Shaping an antibody against an archaeal DUF1922 protein

The target is a DUF1922 domain-containing protein from a Candidatus Bathyarchaeota archaeon. The site spans helices, strands and loops, and mixes lysines and arginines with hydrophobic side chains.

Target sequence: MKASSRKRYGIFRCRKCGGFNLAQLNFKTKTCPYCGARNSLSKVKFLAYASTWRAASEAVRRLKRLNK

Starting antibody Fv, heavy and light variable domains: VH: QVQLVQSGAEVKKPGASVKVSCKASGYTSNEDIIQWVRQAPGQGLEWMGEILPALGITEYTENFKDRVTMTRDTSTSTVYMELSSLRSEDTAVYYCARYIFSPNGRSMTVVWGQGTLVTVSS VL: DIQMTQSPSSLSASVGDRVTITCGASENILEKLNWYQQKPGKAPKLLIYGADTLADGVPSRFSGSGSGTDFTLTISSLQPEDFATYYCQNDHGGTSTFGQGTKVEIK

Folding the sequences together gives this model.
């Protein structure tokens, strides 16, 4: 059967500027909103995963507060 | 010049627990992933799990999820791996490894600790 | 968990030879595949991440290719310092697994 939990979102650092990015895992790329770099999701190291946009957004906000 | 220094070798009896520390020097960031990998004598590498110290988020492989706990102390730049209910087959060198991105995010490397030998014998 | 199968388990080659090591994943891992080099008594060293991207400080004779389930590490001209065991690592889906390793011996 299918897995009981499905992660839809991942958090990673942009390969160009290091900014925290939130991406949907079913897409191939994510354009960084800070520097405009296109990041290949097949190659990035995800720092954390989440099942919902809300949980992923909260994780990004927490990482940004810690990274002054 | 990031370096990871692990705690010293341990000798344990079956059924005991061991807690290995991994301290980073030469920086203060808590947003890098720290993974734990072990290697039994003459064997290959076995991934155990990882921790994101900034958030305390962990992932464990199925083989270890019921016996391993990874924690962090961000004030000392130290992470810990605790393995319980030790068996003789847990005899191995335990490594911590840190994923590090360059400041501009263009490249990545992995820095490894020196390894900690844990011997489990009766 | 995703199984990672390396081939061959060991090989012997001469300095200057082209060496190829393969790694197969039991399911699609996109390009989330790392290659490591390990010498006896030492911690592993990252060679390749994201299937094909050289890590900092790695000589250009090392290259990686593949996506999905089939991956290859190539050493274009083997050097004496390349005697080591090589591991692939799946980095897909939040957990990870290593291949069983390939020992490269220099004749």
């Amino acid at each position: 059967m299918k897995a009981s939990s499905r992660k839809r979102y991942g958090i990673f650092r942009c390969r160009k500027c290091g900014g925290f990015n939130l991406a949907q895992l079913n897409f191939k790329t994510k354009t960084c909103p800070y520097c405009g770099a296109r990041n290949s999701l097949s190659k990035v190291k995800f720092l954390a995963y989440a099942s919902t946009w809300r949980a992923a957004s909260e994780a990004v906000r927490r990482l940004k507060r810690l990274n002054k | 010049q990031v370096q990871l220094v692990q705690s010293g070798a341990e000798v344990k009896k079956p059924g005991a627990s061991v807690k290995v520390s991994c301290k980073a020097s030469g920086y203060t960031s808590n947003e890098d992933i720290i993974q734990w990998v072990r290697q039994a004598p003459g064997q290959g590498l076995e991934w155990m799990g990882e921790i994101l110290p900034a958030l305390g988020i962990t992932e464990y492989t199925e083989n270890f999820k019921d016996r391993v706990t990874m924690t962090r102390d961000t004030s000392t730049s130290t992470v810990y791996m605790e393995l319980s209910s030790l068996r003789s087959e847990d005899t191995a060198v335990y490594y911590c490894a840190r994923y590090i991105f360059s400041p501009n995010g263009r490249s990545m490397t992995v820095v490894w600790g020196q390894g900690t030998l844990v011997t489990v014998s009766s | 968990d995703i199984q990672m199968t390396q081939s061959p388990s060991s090989l012997s080659a001469s300095v200057g030879d082209r060496v190829t090591i393969t790694c197969g994943a039991s399911e699609n891992i996109l390009e989330k595949l790392n290659w490591y080099q390990q010498k006896p008594g030492k911690a592993p060293k990252l060679l390749i991440y994201g299937a094909d991207t050289l890590a900092d400080g790695v000589p250009s004779r090392f290259s990686g290719s593949g996506s999905g389930t089939d991956f290859t590490l190539t050493i274009s001209s083997l050097q004496p310092e390349d005697f080591a065991t090589y591991y692939c690592q799946n980095d897909h889906g939040g957990t990870s697994t290593f291949g069983q390793g390939t020992k490269v011996e220099i004749k």

Numbering runs sequentially along each chain, not by an antibody scheme. Antibody residues are labelled heavy or light; all others belong to the target. Every structure and outcome here comes from computational prediction, with nothing measured in a laboratory. Each candidate is compared with the parent sequence, the best design up to that point.

1. Problem: Lysine replaces heavy Glu31, which salt-bridges Arg13 and touches Phe20, Leu63 and Asn67. Threonine replaces heavy Gly105, which grazes Arg15 and Lys16. How well is this candidate expected to bind? Solution: Probably far better, and it becomes the parent sequence. The lysine stays against Phe20 and Leu63 and hydrogen-bonds to Asn67, while the threonine makes no lasting contact. Light Tyr49, Gly50 and Thr53 now engage Lys43. The salt bridge seems dispensable, though neither mutation can be credited alone.

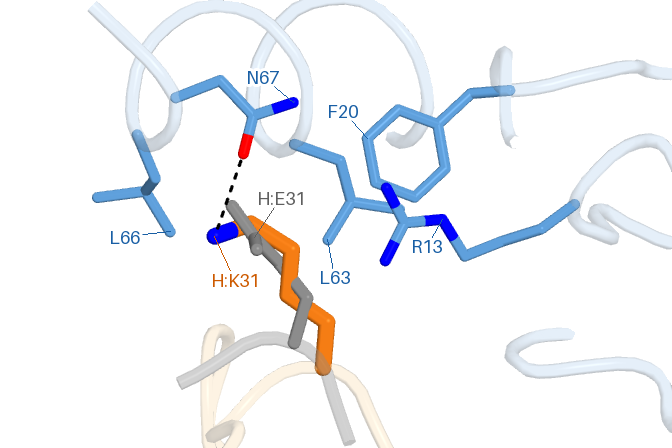
Lysine in place of heavy Glu31 near Arg13, Phe20, Leu63 and Asn67, with the old side chain gray, the new one orange and target residues blue. These views use one predicted model apiece and draw its polar contacts as dashes; a bond that most other predictions lack is treated as absent in the text.

2. Problem: Tyrosines replace heavy Ala54, which grazes Leu63 and Leu66, and heavy Glu59, which salt-bridges Lys7. Glutamate replaces heavy Tyr99, which rests against Lys45. What does this do to predicted affinity? Solution: Lowers it. Heavy Tyr54 meets Arg62, Leu63 and Leu66, heavy Tyr59 hydrogen-bonds to the Leu47 backbone, and heavy Glu99 pairs with Arg15. The antibody shifts, and these gains apparently cannot repay the contacts lost at Lys7 and Lys45.

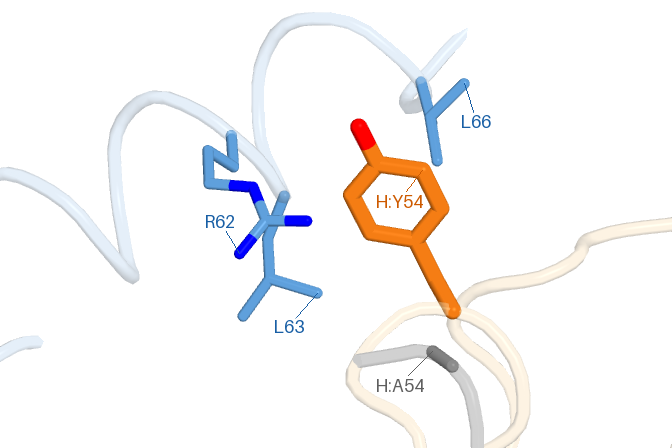
Tyrosine in place of heavy Ala54, with Arg62, Leu63 and Leu66.

3. Problem: Methionine replaces heavy Ala54, near Leu63 and Leu66. Serine replaces light Lys32, which hydrogen-bonds to the backbone of Leu41 and Val44 and lies against Ser42 and Phe46. True or false: this costs predicted binding. Solution: True, a great deal. The antibody docks differently, with the methionine on Leu63 and the serine just brushing Arg15. Serine is probably too short to reach the backbone carbonyls that suit lysine's charged tip.

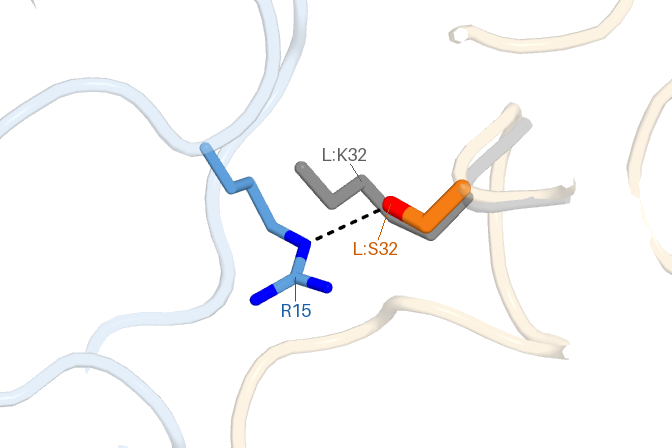
Serine in place of light Lys32 near Arg15, with the old antibody overlaid on the new pose.

4. Problem: Isoleucine replaces heavy Lys31, which contacts Phe20, Leu63 and Asn67. Leucine replaces the backbone-binding light Lys32, and tyrosine replaces light Asp52, which salt-bridges Lys43. Is the modelled effect enhancing, neutral or detrimental? Solution: Detrimental. In a different pose, the isoleucine contacts Arg13, Phe20, Leu66 and Asn67, the leucine lies on Arg15 and Asn39, and the tyrosine grazes Lys16. Removing two charged anchors plausibly unseats the light chain.

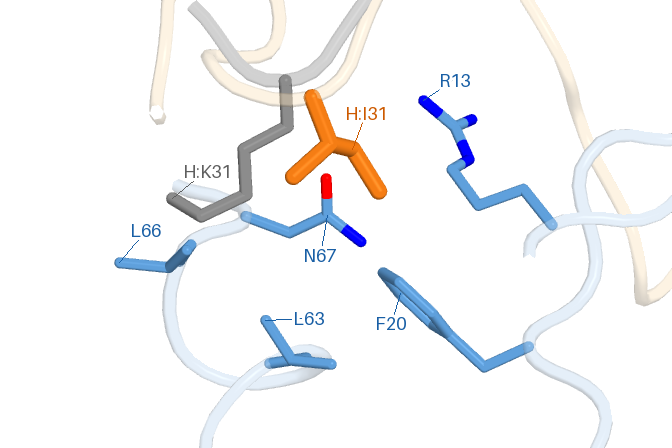
Isoleucine in place of heavy Lys31 near Arg13, Phe20, Leu66 and Asn67, with the old antibody overlaid on the new pose.

5. Problem: Glycine replaces heavy Asn104, which has no stable contact, and phenylalanine replaces light Lys32, beside Ser42 and Phe46. How well should this candidate bind? Solution: Probably far less well. The glycine stays clear of the target, while the ring settles on Arg15, Lys16 and Ala37 through Asn39 in another pose. Bulk apparently cannot substitute for lysine's hydrogen bonds.

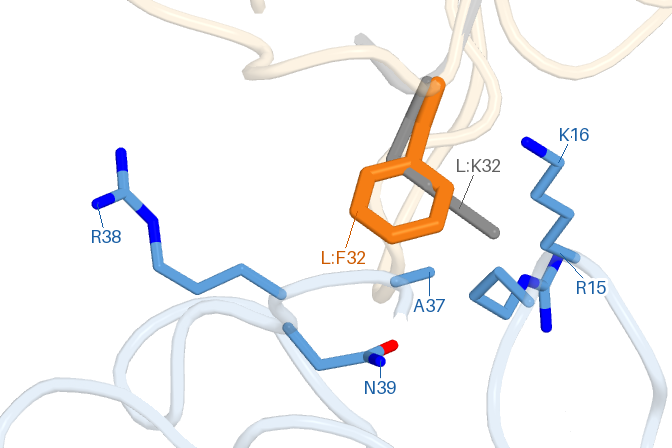
Phenylalanine in place of light Lys32 near Arg15, Lys16, Arg38 and Asn39, with the old antibody overlaid on the new pose.

6. Problem: Proline replaces heavy Ile33, which sits on Lys45 and Leu47, and tyrosine replaces light His92, which skims Leu25. What happens to computed affinity? Solution: It rises, making this the parent sequence. Proline keeps both contacts, tyrosine packs against Leu25, and heavy Leu55 and Ile57 reach Ala59 and Ala48, respectively. A stiffer loop, fuller hydrophobic packing or both may explain the gain.

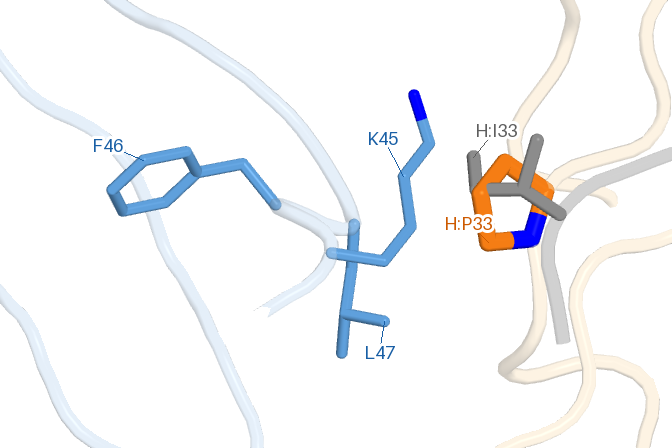
Proline in place of heavy Ile33, with Lys45, Phe46 and Leu47.

7. Problem: Glycine replaces the contact-free heavy Asn104, lysine replaces light Leu30, which touches Asn26, and proline replaces light Gly94, which grazes target Tyr49. True or false: this costs predicted binding. Solution: False; it is retained, and the parent sequence stays. The lysine hydrogen-bonds to the Asn26 backbone and the proline meets Lys7 and target Tyr49, but heavy Glu50 loses its salt bridge to Lys45, perhaps cancelling the gains. The glycine again touches nothing, and its tolerance here points to the phenylalanine as candidate 5's problem.

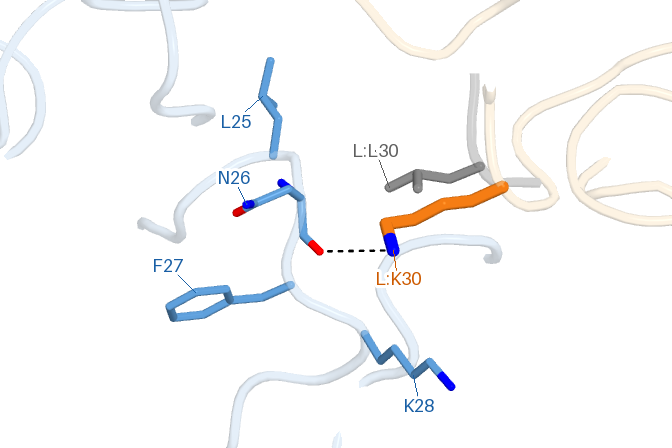
Lysine in place of light Leu30, with Leu25, Asn26, Phe27 and Lys28.

8. Problem: Phenylalanine replaces heavy Lys31, now against Phe20, Leu63, Leu66 and Asn67. Aspartate replaces heavy Glu59, the partner of Lys7, and proline replaces light Gly94, near target Tyr49. Is the predicted effect enhancing, neutral or detrimental? Solution: Enhancing, and this becomes the parent sequence. The ring covers the same largely hydrophobic patch, which plausibly suits it better than a charge. Aspartate keeps the salt bridge and packs against Lys7, while proline touches Lys7 and target Tyr49. Their separate contributions are unknown.

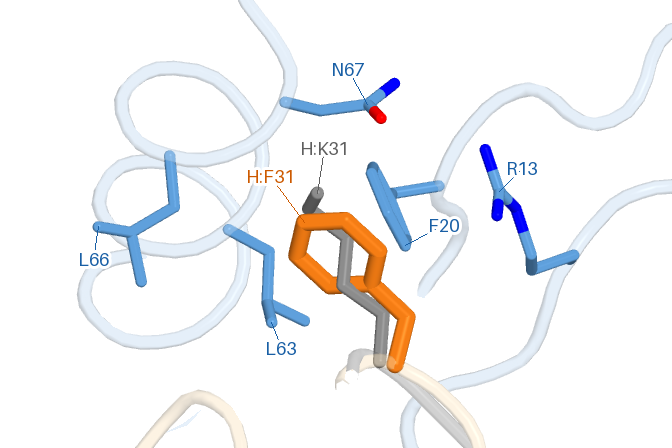
Phenylalanine in place of heavy Lys31, with Phe20, Leu63, Leu66 and Asn67.

9. Problem: Lysine replaces heavy Phe31 on that patch, glutamate replaces heavy Asp59 at Lys7, and tyrosine replaces light Lys32, which holds the Leu41 backbone. How well is this candidate expected to bind? Solution: Probably far less well. The pose shifts: the lysine contacts Arg13 and Leu63, the glutamate leaves Lys7, and the tyrosine hydrogen-bonds to Arg38 and Asn39. Light Asp91 also loses its salt bridge to Lys45. Both heavy residues served in earlier parents, making the tyrosine the likeliest cause.

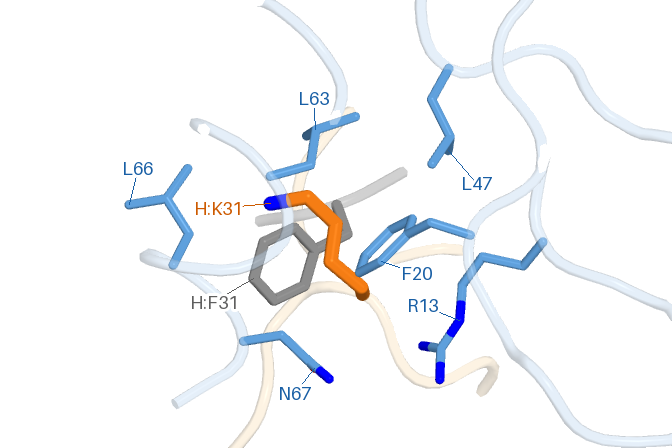
Lysine in place of heavy Phe31, with Arg13, Phe20, Leu63 and Asn67.

10. Problem: Tryptophan replaces heavy Leu55, which nestles against Ala59, Arg62 and Leu63. Threonine replaces light Gly93, which skims Leu25 and target Tyr49. What does this do to modelled affinity? Solution: Lowers it sharply. Tryptophan keeps only Leu63, threonine grazes target Tyr49, and heavy Asp59 loses Lys7. The ring may be too large for this spot on the helix, though losing glycine's flexibility could also matter.

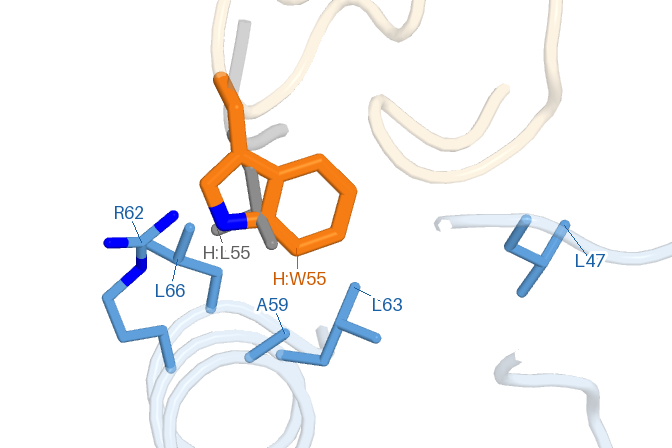
Tryptophan in place of heavy Leu55, with Ala59, Arg62 and Leu63.

11. Problem: Arginine replaces the helix-packing heavy Leu55, and glutamate replaces light Leu30, beside Asn26. True or false: this costs predicted binding. Solution: True, heavily. No reliable arrangement emerges, so new contacts cannot be read. An arginine would plausibly be repelled by Arg62 and fit poorly against Leu63.

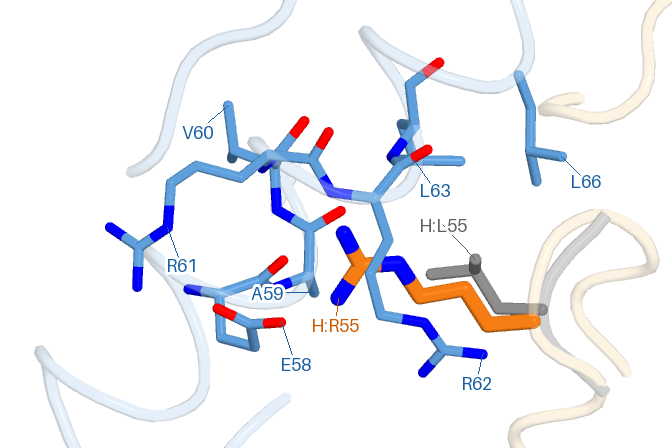
Arginine in place of heavy Leu55 near Ala59, Arg62 and Leu63, with the candidate overlaid on the parent's pose.

12. Problem: Tryptophans replace heavy Phe101, which brushes Arg15, and light Tyr49, a framework residue against Lys43. Is the computed effect enhancing, neutral or detrimental? Solution: Neutral, so the parent sequence stays. Heavy Trp101 spans Arg13 through Arg15 and Lys43 through Lys45, hydrogen-bonding to the Lys43 backbone, and light Trp49 stays on Lys43. However, heavy Pro33 and Glu50 lose Lys45, so the new contacts may simply displace old ones.

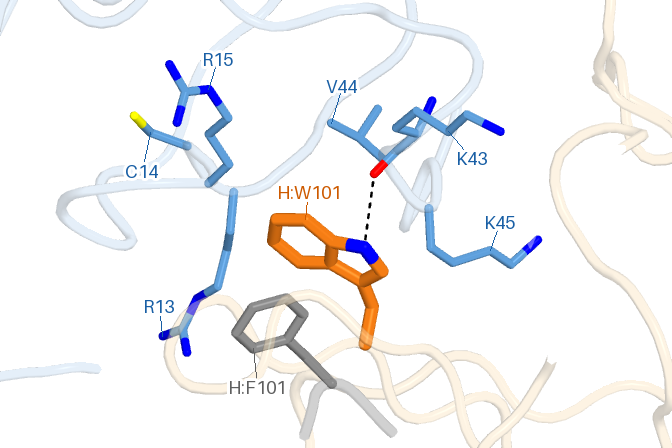
Tryptophan in place of heavy Phe101, with Arg13, Arg15, Lys43 and Lys45.

13. Problem: Aspartate replaces heavy Leu55 at the helix, and asparagine replaces light Asp91, which salt-bridges Lys45. How well should this candidate bind? Solution: Probably far less well, and its placement is too uncertain to assign contacts. Despite nearby Arg62, aspartate offers little to Ala59 and Leu63, and asparagine cannot form a salt bridge. Either change could be responsible.

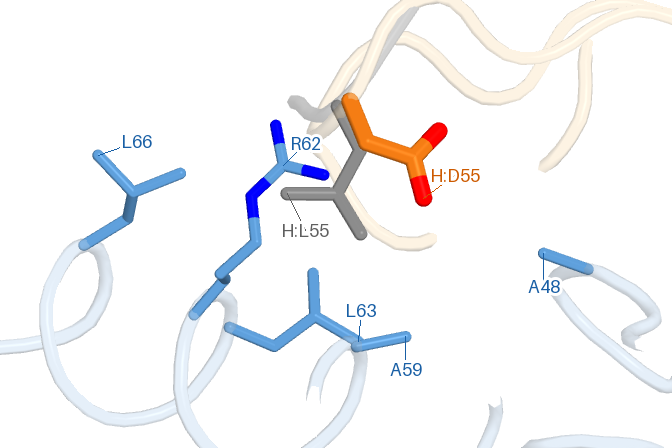
Aspartate in place of heavy Leu55 near Ala59, Arg62 and Leu63, with the candidate overlaid on the parent's pose.

14. Problem: Valine replaces heavy Pro33, on Lys45 and Leu47. Glutamate replaces heavy Leu52, on Leu47 and Ala48, and aspartate replaces light Tyr49, on Lys43. What happens to predicted affinity? Solution: It falls steeply. Valine and glutamate keep the same neighbours, while aspartate only skims Lys43. Contacts alone hardly explain the drop, but burying a charge against hydrophobic Leu47 and Ala48 is likely to be costly.

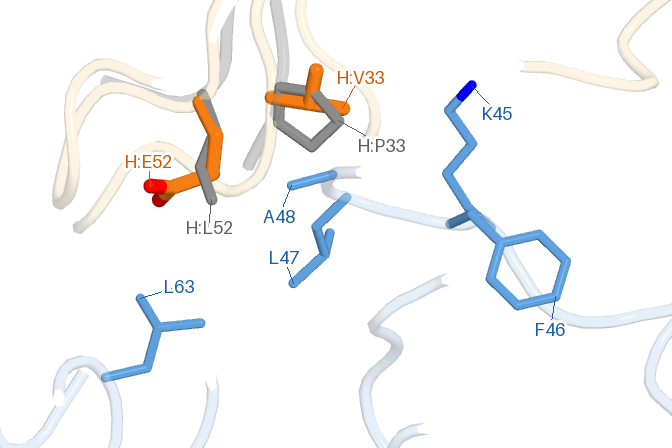
Glutamate in place of heavy Leu52 and valine in place of heavy Pro33, with Lys45, Leu47 and Ala48.

15. Problem: Arginine replaces light Lys32, which contacts Leu41, Ser42 and Phe46, and serine replaces light Tyr49, against Lys43. True or false: this costs predicted binding. Solution: False; it holds steady, and the parent sequence stays. Arginine remains against Ser42 and Phe46 and hydrogen-bonds to the backbone of Leu25 and Phe27, while serine loses touch with the target. A long, positive hydrogen-bond donor appears to be what light position 32 needs.

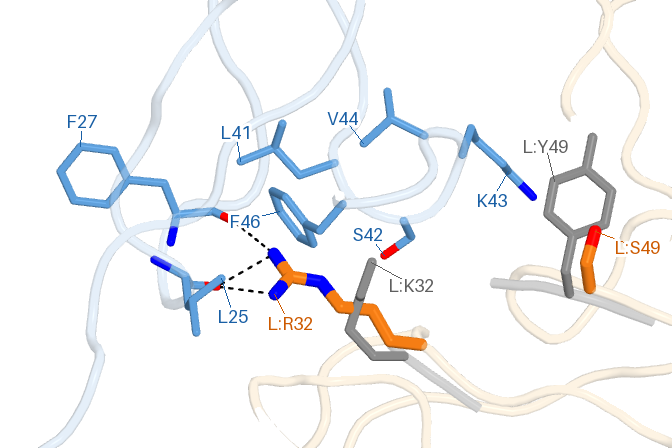
Arginine in place of light Lys32 and serine in place of light Tyr49, with Leu25, Phe27, Ser42, Lys43 and Phe46.

16. Problem: Isoleucine replaces heavy Pro33, on Lys45 and Leu47, and glycine replaces light Pro94, on Lys7 and target Tyr49. Is the modelled effect enhancing, neutral or detrimental? Solution: Detrimental. Isoleucine keeps both contacts, but glycine only grazes target Tyr49, heavy Asp59 loses Lys7, and heavy Ile57 leaves Ala48. One or both prolines may help hold neighbouring loops in position.

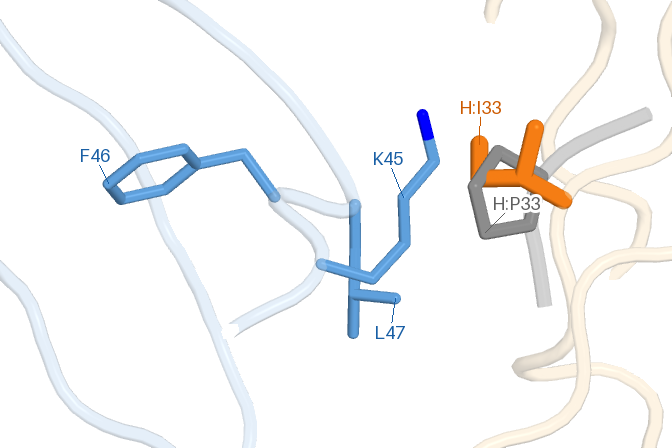
Isoleucine in place of heavy Pro33, with Lys45, Phe46 and Leu47.

17. Problem: Isoleucine replaces heavy Leu55, against Ala59, Arg62 and Leu63, and asparagine replaces light Tyr49, against Lys43. How well is this candidate expected to bind? Solution: Probably about as well, so the parent sequence stays. Isoleucine preserves the packing and adds a hydrogen bond from its backbone to Arg62, while asparagine makes no lasting contact. Similar size and hydrophobicity seem sufficient at heavy position 55, and the light tyrosine again looks optional.

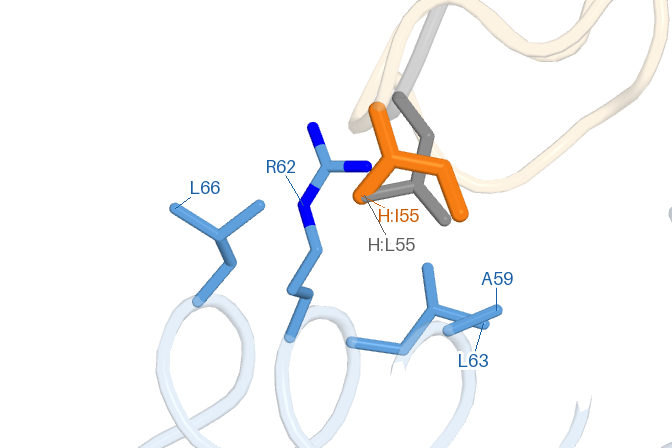
Isoleucine in place of heavy Leu55, with Ala59, Arg62, Leu63 and Leu66.

The best design is candidate 8, predicted to bind far better than the start, with a confidently modelled interface. It carries the mutations heavy Phe31, Pro33, Asp59 and Thr105, and light Tyr92 and Pro94.

Final sequence: VH: QVQLVQSGAEVKKPGASVKVSCKASGYTSNFDPIQWVRQAPGQGLEWMGEILPALGITDYTENFKDRVTMTRDTSTSTVYMELSSLRSEDTAVYYCARYIFSPNTRSMTVVWGQGTLVTVSS VL: DIQMTQSPSSLSASVGDRVTITCGASENILEKLNWYQQKPGKAPKLLIYGADTLADGVPSRFSGSGSGTDFTLTISSLQPEDFATYYCQNDYGPTSTFGQGTKVEIK

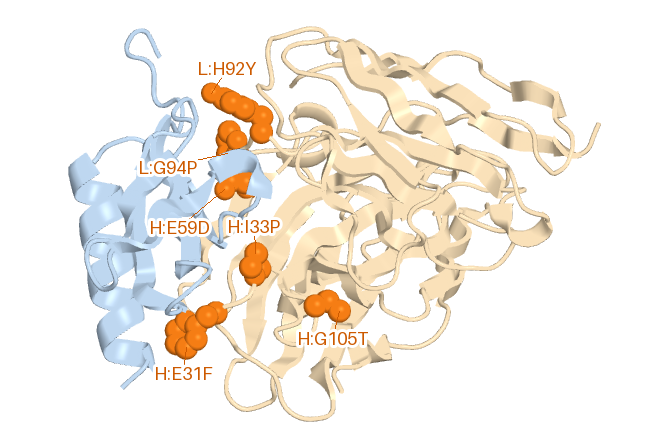
The final complex, with the target pale blue, the antibody pale orange and side chains that differ from the start as orange spheres.

The predictions favor hydrophobic packing framed by charged anchors. The target's helical face suits phenylalanine at heavy 31, against Phe20, Leu63 and Leu66, and leucine or isoleucine at heavy 55. Leu47 and Ala48 suit heavy Leu52. The best design also places prolines at heavy 33 and light 94, and tyrosine at light 92 against Leu25.

Acidic side chains meet the target's lysines: heavy Asp59 pairs with Lys7, heavy Glu50 and light Asp91 with Lys45, and light Asp52 with Lys43. Light 32 favors lysine or arginine to reach the target backbone, whereas light 49 accepts several side chains.

Because mutations arrive in groups, individual effects remain inferences. Still, the predictions argue against uncharged residues at light 32, charge or great bulk at heavy 55, an acid at heavy 52, and new contacts gained at the expense of existing salt bridges.